Editing a minibinder against a Sphingomonas SspB family protein

The target was an SspB family protein from Sphingomonas, possibly a single domain of it. Its site consisted mostly of strands, bordered by loops and a short stretch of helix. The starting design was a 69-residue minibinder.

Target sequence: MTEGTPDSLIPYDEIVQDALRAVVGRVLGQVETDGLPGNHHFYITFKTQAQDVNIPQHLIERYPDEMTIVIQNRYWDLHVSPSGFEVGLSFNQVGSKLSIPFAAITAFHDPAVDFALHFSAQVEDQQPEEIAEAENDPVVRPVEDGSNVVSVDFTRKK

Starting design: GREEVRRLVREAMELARELIGDEDREIITYAYTLIQKFYRTDDERELRILKRELREAIEEMRERRRRRQ

Modelled complex:
């Protein structure tokens, strides 16, 4: 017979990633309804130039690839939909409205309880330059302090 | 190398936990953007740039912490 396992016609990688992104949506939906509980605060990282991201141009210019926002002290107009969220945040005392689809999110971190999720961005395939650094594929799991980290790494490129 | 940058990442995360004012949001956004880039890159060139940027961010965060004490 032929070699190893054939490629799946069922896109399990994408389905799993979407399910884990739904965790972020559920958490933010609770915050939309009830506000931030206790000392929880969220660091959300997303691809700034991904499809359907709408943020002020000066933020794209400063963060042309990825940006991490923090939802902690003052935010306003948090609105959560099945596909993403909107939120008002102040950067350098200038208020900005951000609209971020969940598909653009690459990381979610709640340091109050050391909970983190990491994702591959769901953008069209780009041809990344290959860098041959494949020894102990360092853990794409980003937190090494023993936190509750969930990482789906079968979609990560080397 | 990469372990050196990991130590900087850990320090930046600790400092970020102490800087909770609205006036700190910009530096925290910047620092955490760098932190997340560390977890996504294996490129040595990017790691060298990241090391420099993290050191600068850490110095800024340390200064802000001192002003609060």
């Amino acid at each position: 017979m032929t070699e190893g396992t054939p490629d799946s016609l069922i896109p399990y990688d994408e389905i799993v990633q979407d399910a884990l992104r739904a965790v972020v949506g559920r958490v933010l939906g609770q915050v939309e309804t009830d506000g931030l509980p206790g000392n929880h605060h969220f660091y959300i990282t997303f691809k700034t130039q991904a499809q359907d991201v709408n943020i002020p141009q000066h933020l794209i210019e400063r963060y042309p690839d990825e940006m991490t926002i923090v939802i902690q002290n003052r935010y306003w107009d948090l609105h959560v939909s099945p596909s993403g969220f909107e939120v008002g945040l102040s950067f350098n005392q200038v208020g900005s409205k951000l609209s971020i689809p969940f598909a653009a999110i690459t990381a979610f971190h709640d340091p109050a309880v050391d909970f983190a999720l990491h994702f591959s961005a769901q953008v069209e395939d780009q041809q990344p330059e290959e860098i041959a650094e494949a020894e102990n594929d360092p853990v794409v799991r980003p937190v090494e302090d023993g936190s509750n980290v969930v990482s789906v790494d079968f979609t990560r490129k080397k | 190398g990469r372990e050196e940058v990991r130590r900087l990442v850990r320090e930046a995360m600790e400092l970020a936990r102490e800087l909770i004012g609205d006036e700190d949001r910009e530096i925290i956004t910047y620092a955490y953007t760098l932190i997340q880039k560390f977890y996504r890159t294996d490129d040595e060139r990017e790691l060298r740039i990241l090391k420099r940027e993290l050191r600068e961010a850490i110095e800024e965060m340390r200064e802000r912490r001192r002003r609060r004490q």

The structures and binding changes described here were computed, and none was observed in an experiment.

The binder's second helix lay against the target strand running from E66 to I71. Along that helix, R25 reached target V70, L89 and F91, Y32 rested on target Y43, and R40 paired with target E66. The preceding binder loop met target Q72 to R74.

The first candidate changed E to G at position 26 and Y to R at position 32. The bottom line was far poorer predicted binding. In the second helix, E26 had formed a salt bridge with target R62, while Y32 had packed against target Y43, T68 and H109 and hydrogen-bonded to H109. The variant could not be placed reliably. Glycine removes the charge and tends to loosen helices, and arginine lacks a ring, but their effects could not be separated.

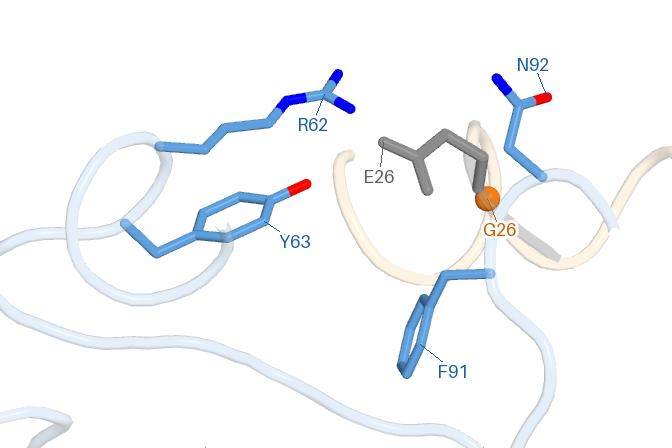
E to G at position 26, overlaid on the earlier pose near target R62 and N92, with the old side chain gray, the new residue orange and the target blue. In every panel, a dashed line is a polar contact in that particular model; the description keeps to bonds found in a majority of the models.

The next edit was R to E at position 17, in the first helix. This binder was predicted to outbind the starting design by a wide margin. R17 had formed a salt bridge with target D114, whereas E17 hydrogen-bonded to target H41 and Y43 and packed against P111. A carboxylate can accept hydrogen bonds from both histidine and tyrosine, which probably outweighed the lost bridge and the lost packing of binder Y32 on H109. The edit was carried forward.

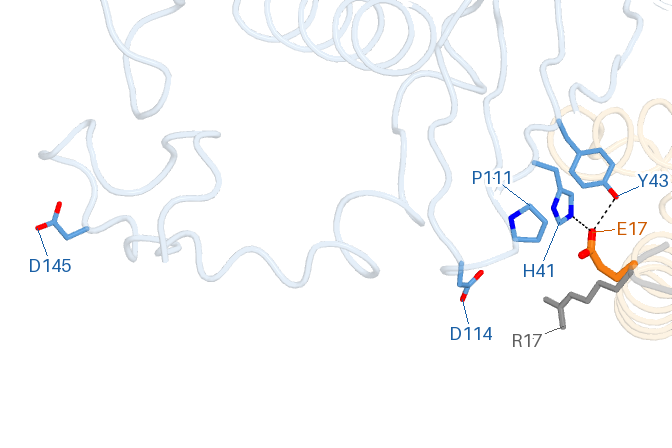
R to E at position 17, with target H41, Y43, P111 and D114.

Position 32 was then changed from Y to F. Computed affinity turned out much lower than for the best design so far. The ring still packed against target Y43 and T68, but the hydrogen bond to H109 disappeared, suggesting that the tyrosine hydroxyl mattered a great deal.

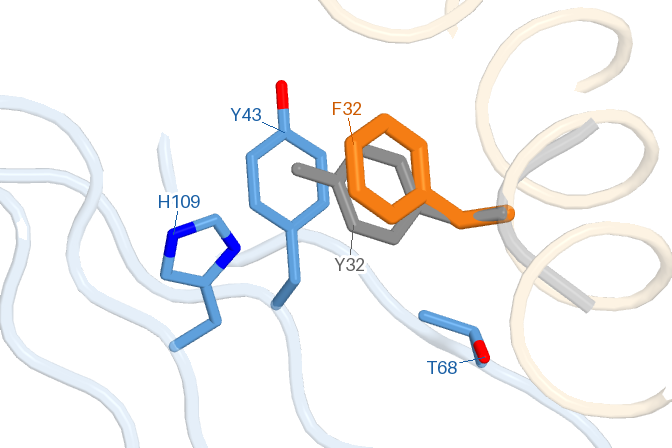
Y to F at position 32, with target Y43, T68 and H109.

Another candidate combined E to R at position 17 with R to D at position 25. Its predicted binding outlook was strongly negative. R17 found no lasting partner. R25 had hydrogen-bonded to the backbone of target V70, R74 and S90 and packed against V70, L89 and F91, while the short D25 managed only a backbone-to-backbone bond with S90 and packing on F91. The binder shifted, and its Y32 lost the bond to target H109. Either edit could have contributed.

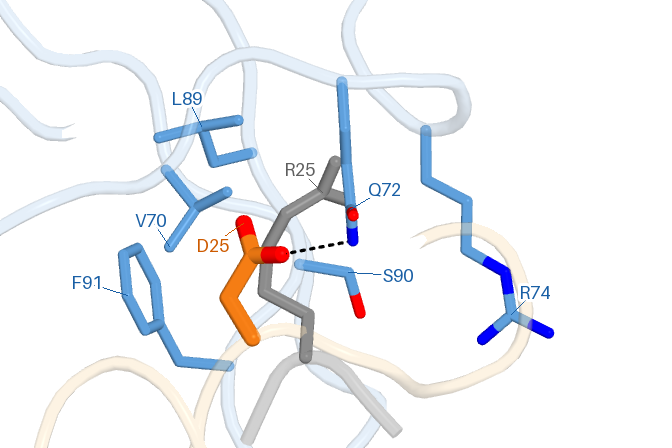
R to D at position 25, with target V70, R74, S90 and F91.

Position 25 was next changed alone, from R to K. The variant showed poorer predicted binding. Lysine retained the charge, yet in a shifted pose it made only the contacts that aspartate had. Arginine's broad guanidinium group can donate hydrogen bonds in several directions, which probably suited these backbone carbonyls better than a single amine did.

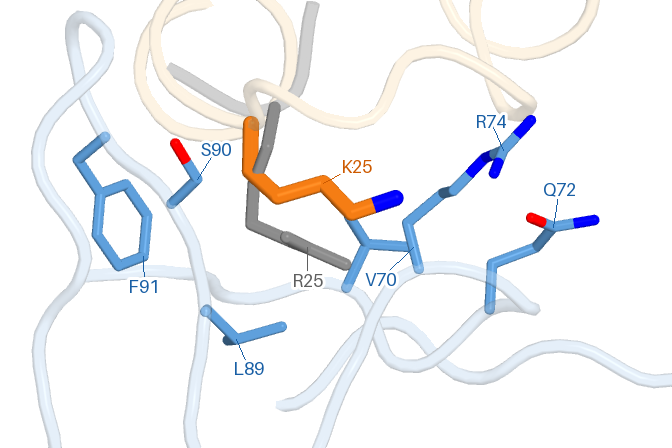
R to K at position 25, with the old binder overlaid on the new pose beside target V70, S90 and F91.

For T to Q at position 33, the bottom line was much weaker predicted binding. T33, in the second helix, had packed against target Y63 and hydrogen-bonded to the backbone of T68. No dependable pose emerged with glutamine, which may have been too long for a spot so near the strand.

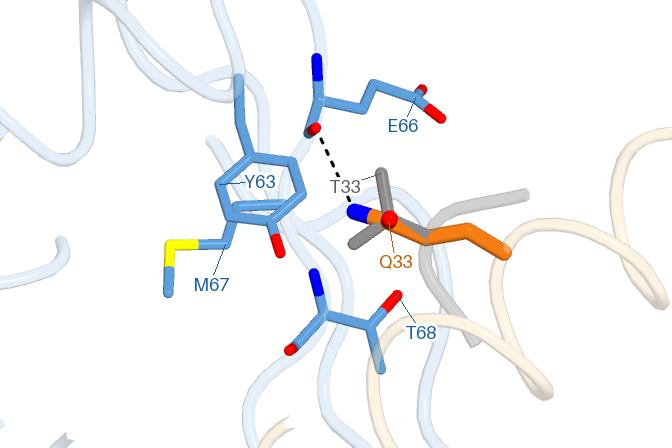
T to Q at position 33, with target Y63, M67 and T68.

A paired candidate changed I to G at position 20 and T to S at position 29. This binder was expected to outbind the best design so far. In the loop, G20 gave up isoleucine's packing on target H41 and Q72 and made a backbone hydrogen bond to N73. In the helix, S29 kept the bond to the target T68 backbone but shed packing on Y63, M67, T68 and F91. Binder D22 gained a salt bridge with target R74, and binder R25 a bond to the target Q72 backbone. Smaller residues may have let these polar groups settle, though neither edit could be credited alone. Both were kept.

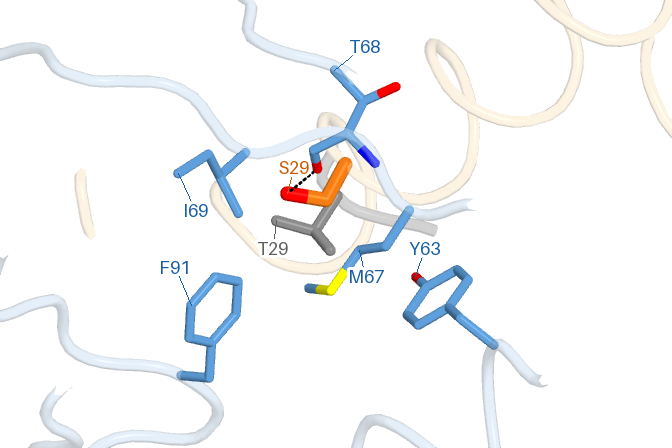
T to S at position 29, with target Y63, M67, T68 and F91.

Then came E to R at position 17 with I to L at position 27. Modelled affinity turned out far lower, and the binder's placement was uncertain. I27, in the second helix, had no consistent target contact. Giving up E17's bonds to target H41 and Y43 was the likelier cause, given the earlier single edit there.

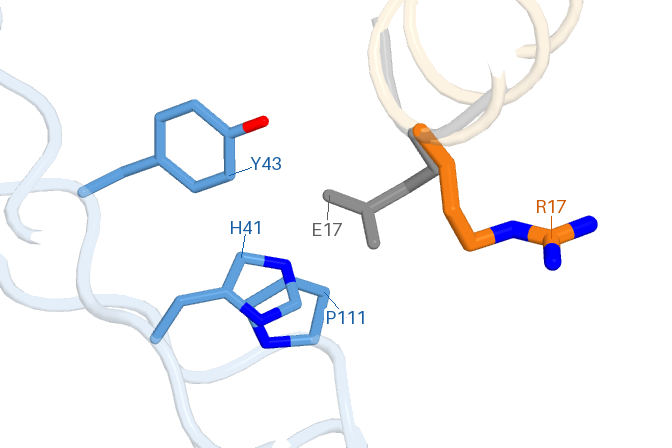
E to R at position 17, overlaid on the earlier pose beside target H41, Y43 and P111.

For G to D at position 21, in the loop, the predicted binding outlook was positive. Glycine had only grazed target N73. Aspartate packed against target V70, Q72 and N73 and hydrogen-bonded to the backbone from Q72 to R74, as suits a short carboxylate facing backbone amides. Binder Y30 also gained a backbone bond to target Y63. These gains apparently outweighed hydrogen bonds lost from binder G20, D22 and R25, and D21 was retained.

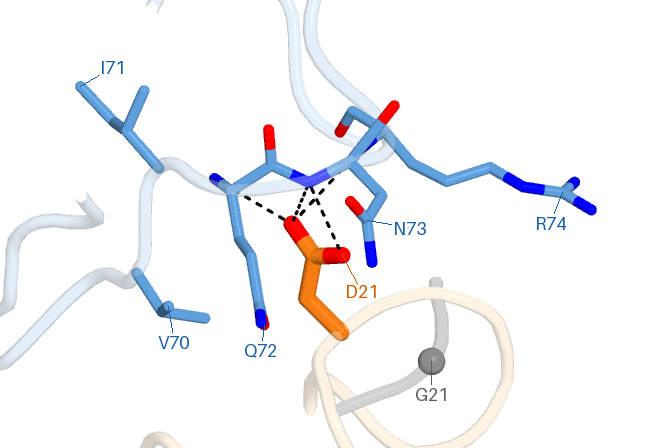
G to D at position 21, with the old binder overlaid on the new pose beside target V70, Q72, N73 and R74.

The following candidate changed R to D at position 10, in the first helix, and D to L at position 42, in the loop after the second. It showed far poorer predicted binding and a shifted pose. Neither position held a steady target contact before or after, so the contacts offered no explanation.

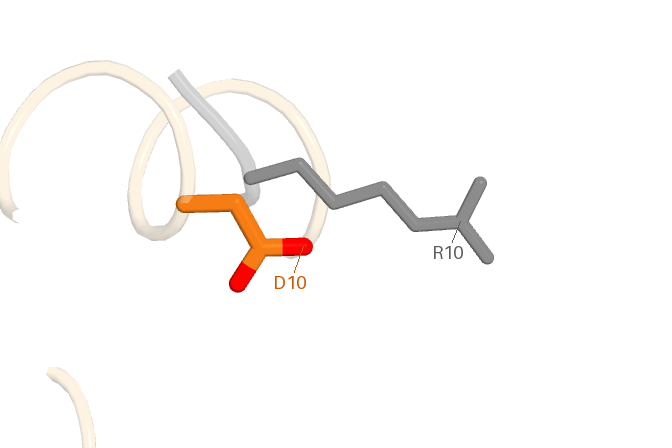
R to D at position 10, with the old binder overlaid on the new pose and no target residue near enough to draw.

With R to E at position 25, the bottom line was a large drop in predicted binding. Glutamate kept the bond to the target V70 backbone and packed against V70 and F91, but lost R74, L89 and S90. Binder D21 and I28 lost contacts too. A negative charge probably fitted poorly among the carbonyls that arginine had engaged.

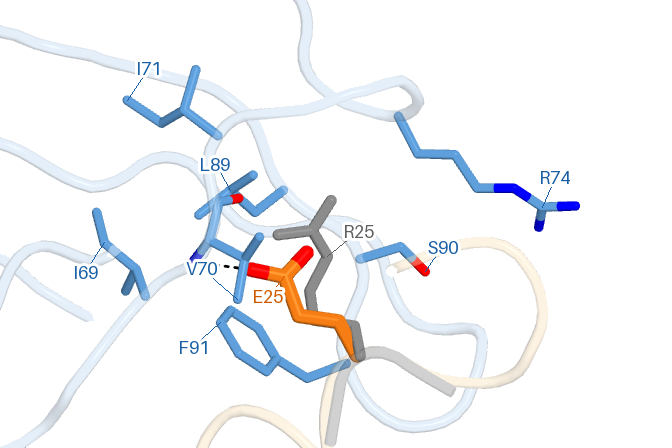
R to E at position 25, with target V70, R74, L89, S90 and F91.

The binder with R to V at position 40 was predicted to fall far short of the best design so far, and it had no reliable pose. R40, late in the second helix, had formed a salt bridge with target E66. Valine has neither the reach nor the charge to replace it.

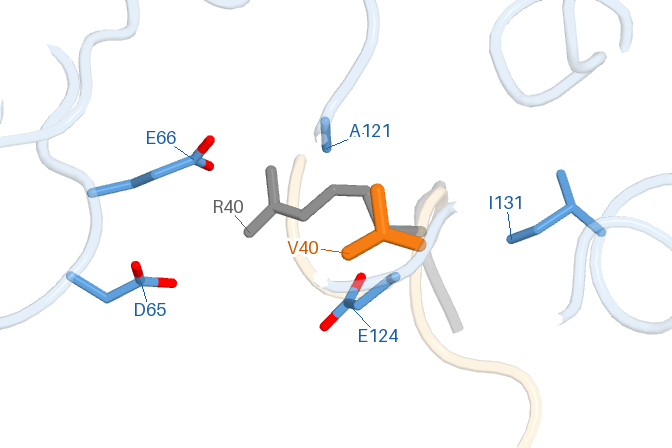
R to V at position 40, overlaid on the earlier pose near target D65 and E66.

After G to F at position 20 together with R to K at position 40, computed affinity turned out lower. K40 preserved the bridge to target E66 and added a hydrogen bond to T106. F20 packed against target H41 and Q72, where glycine had only brushed Q72. However, the pose moved and binder D21 lost contacts with target V70 and Q72. The ring may have crowded the loop, although lysine's share was unknown.

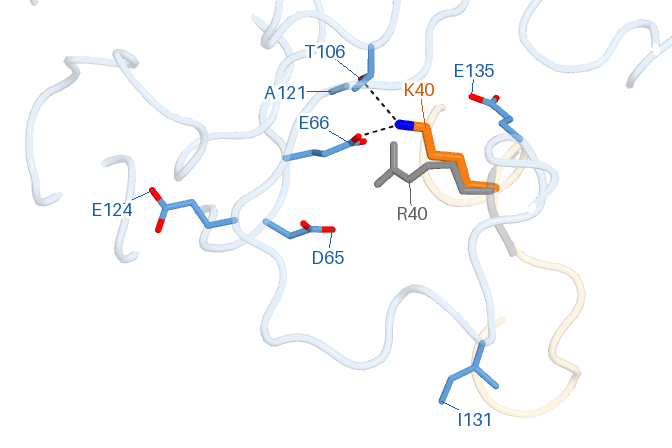
R to K at position 40, with target D65, E66 and T106.

For R to A at position 25 with Q to F at position 36, the predicted binding outlook was negative. A25 scarcely reached target F91, and arginine's network was gone. Further along the helix, Q36 had packed against target T45 and A107, while F36 lay on A107 and H109 in a shifted pose. The missing arginine plausibly explained the decline, leaving the value of F36 unresolved.

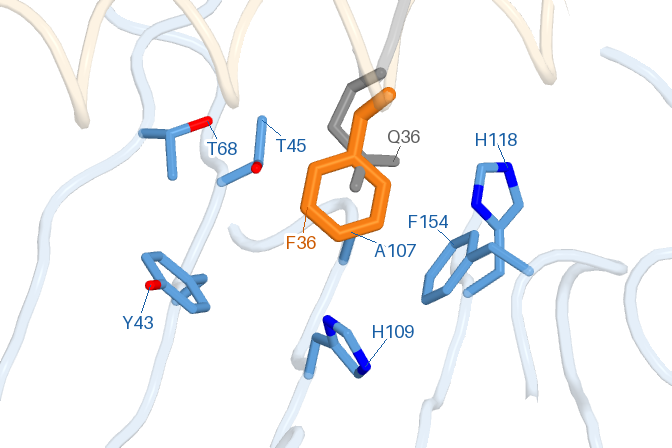
Q to F at position 36, with target T45, A107 and H109.

The variant with D to M at position 42 showed much poorer predicted binding. Neither residue touched the target consistently, yet the binder moved. Its E17 lost the bonds to target H41 and Y43, and its D21 a backbone bond to Q72. The effect seemed indirect, perhaps through the shape of the loop.

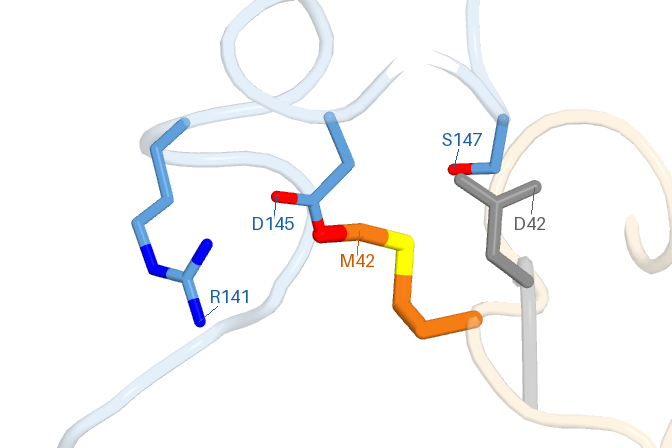
D to M at position 42, with the old binder overlaid on the new pose near target R141, D145 and S147.

For F to N at position 38, in the second helix, the bottom line was weaker predicted binding. Neither residue had a stable target partner. Binder Y30 lost its backbone bond to target Y63, while binder D21 gained a bond to target N73. The contacts left the cause unclear, though phenylalanine may have supported the binder's own fold.

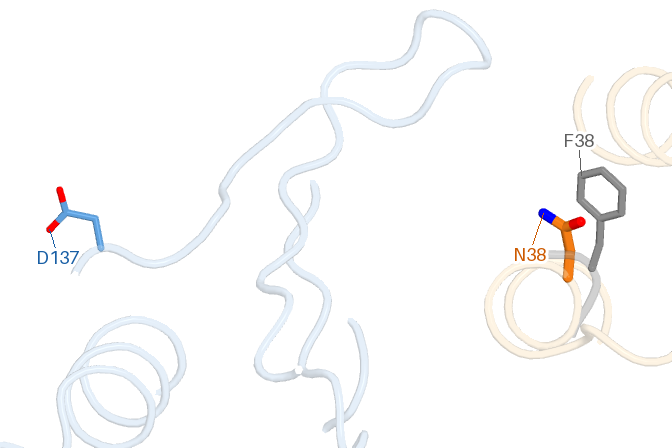
F to N at position 38, with target D137.

The best design overall carried R to E at position 17, I to G at position 20, G to D at position 21 and T to S at position 29. It was predicted to bind far better than the start, with a confidently modelled interface.

Final design: GREEVRRLVREAMELAEELGDDEDREIISYAYTLIQKFYRTDDERELRILKRELREAIEEMRERRRRRQ

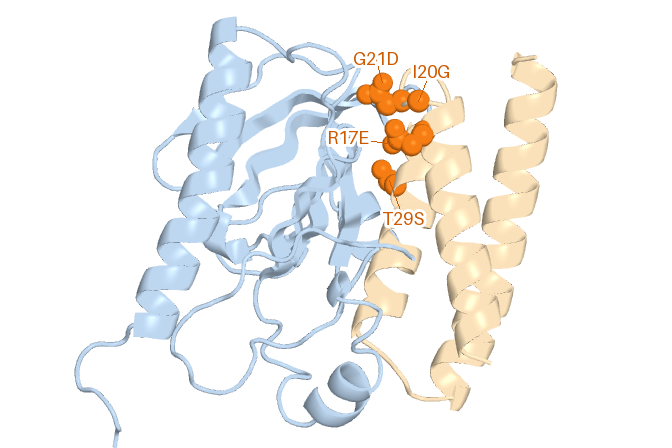
The final complex, with the target pale blue, the binder pale orange and side chains that differ from the start as orange spheres.

For this target, the predictions favored hydrogen-bonding side chains of the right shape and reach. On the binder, that meant glutamate at 17 for target H41 and Y43, aspartate at 21 for the target's Q72 to R74 backbone, arginine at 25 for the backbone near target V70 and S90, and tyrosine at 32 for target Y43 and H109. Small hydroxyl residues at 29 and 33 suited the target T68 backbone, with S29 favored as a pair with G20. A positive residue at 40 matched target E66, while acids at 22 and 26 paired with target R74 and R62, though neither acid was tested alone.

The predictions argued against replacing binder R25, even with lysine, removing the hydroxyl at 32, lengthening 33 to glutamine or putting valine at 40. They also disfavored a hydrophobic residue at 42 and asparagine at 38, even though neither position steadily touched the target.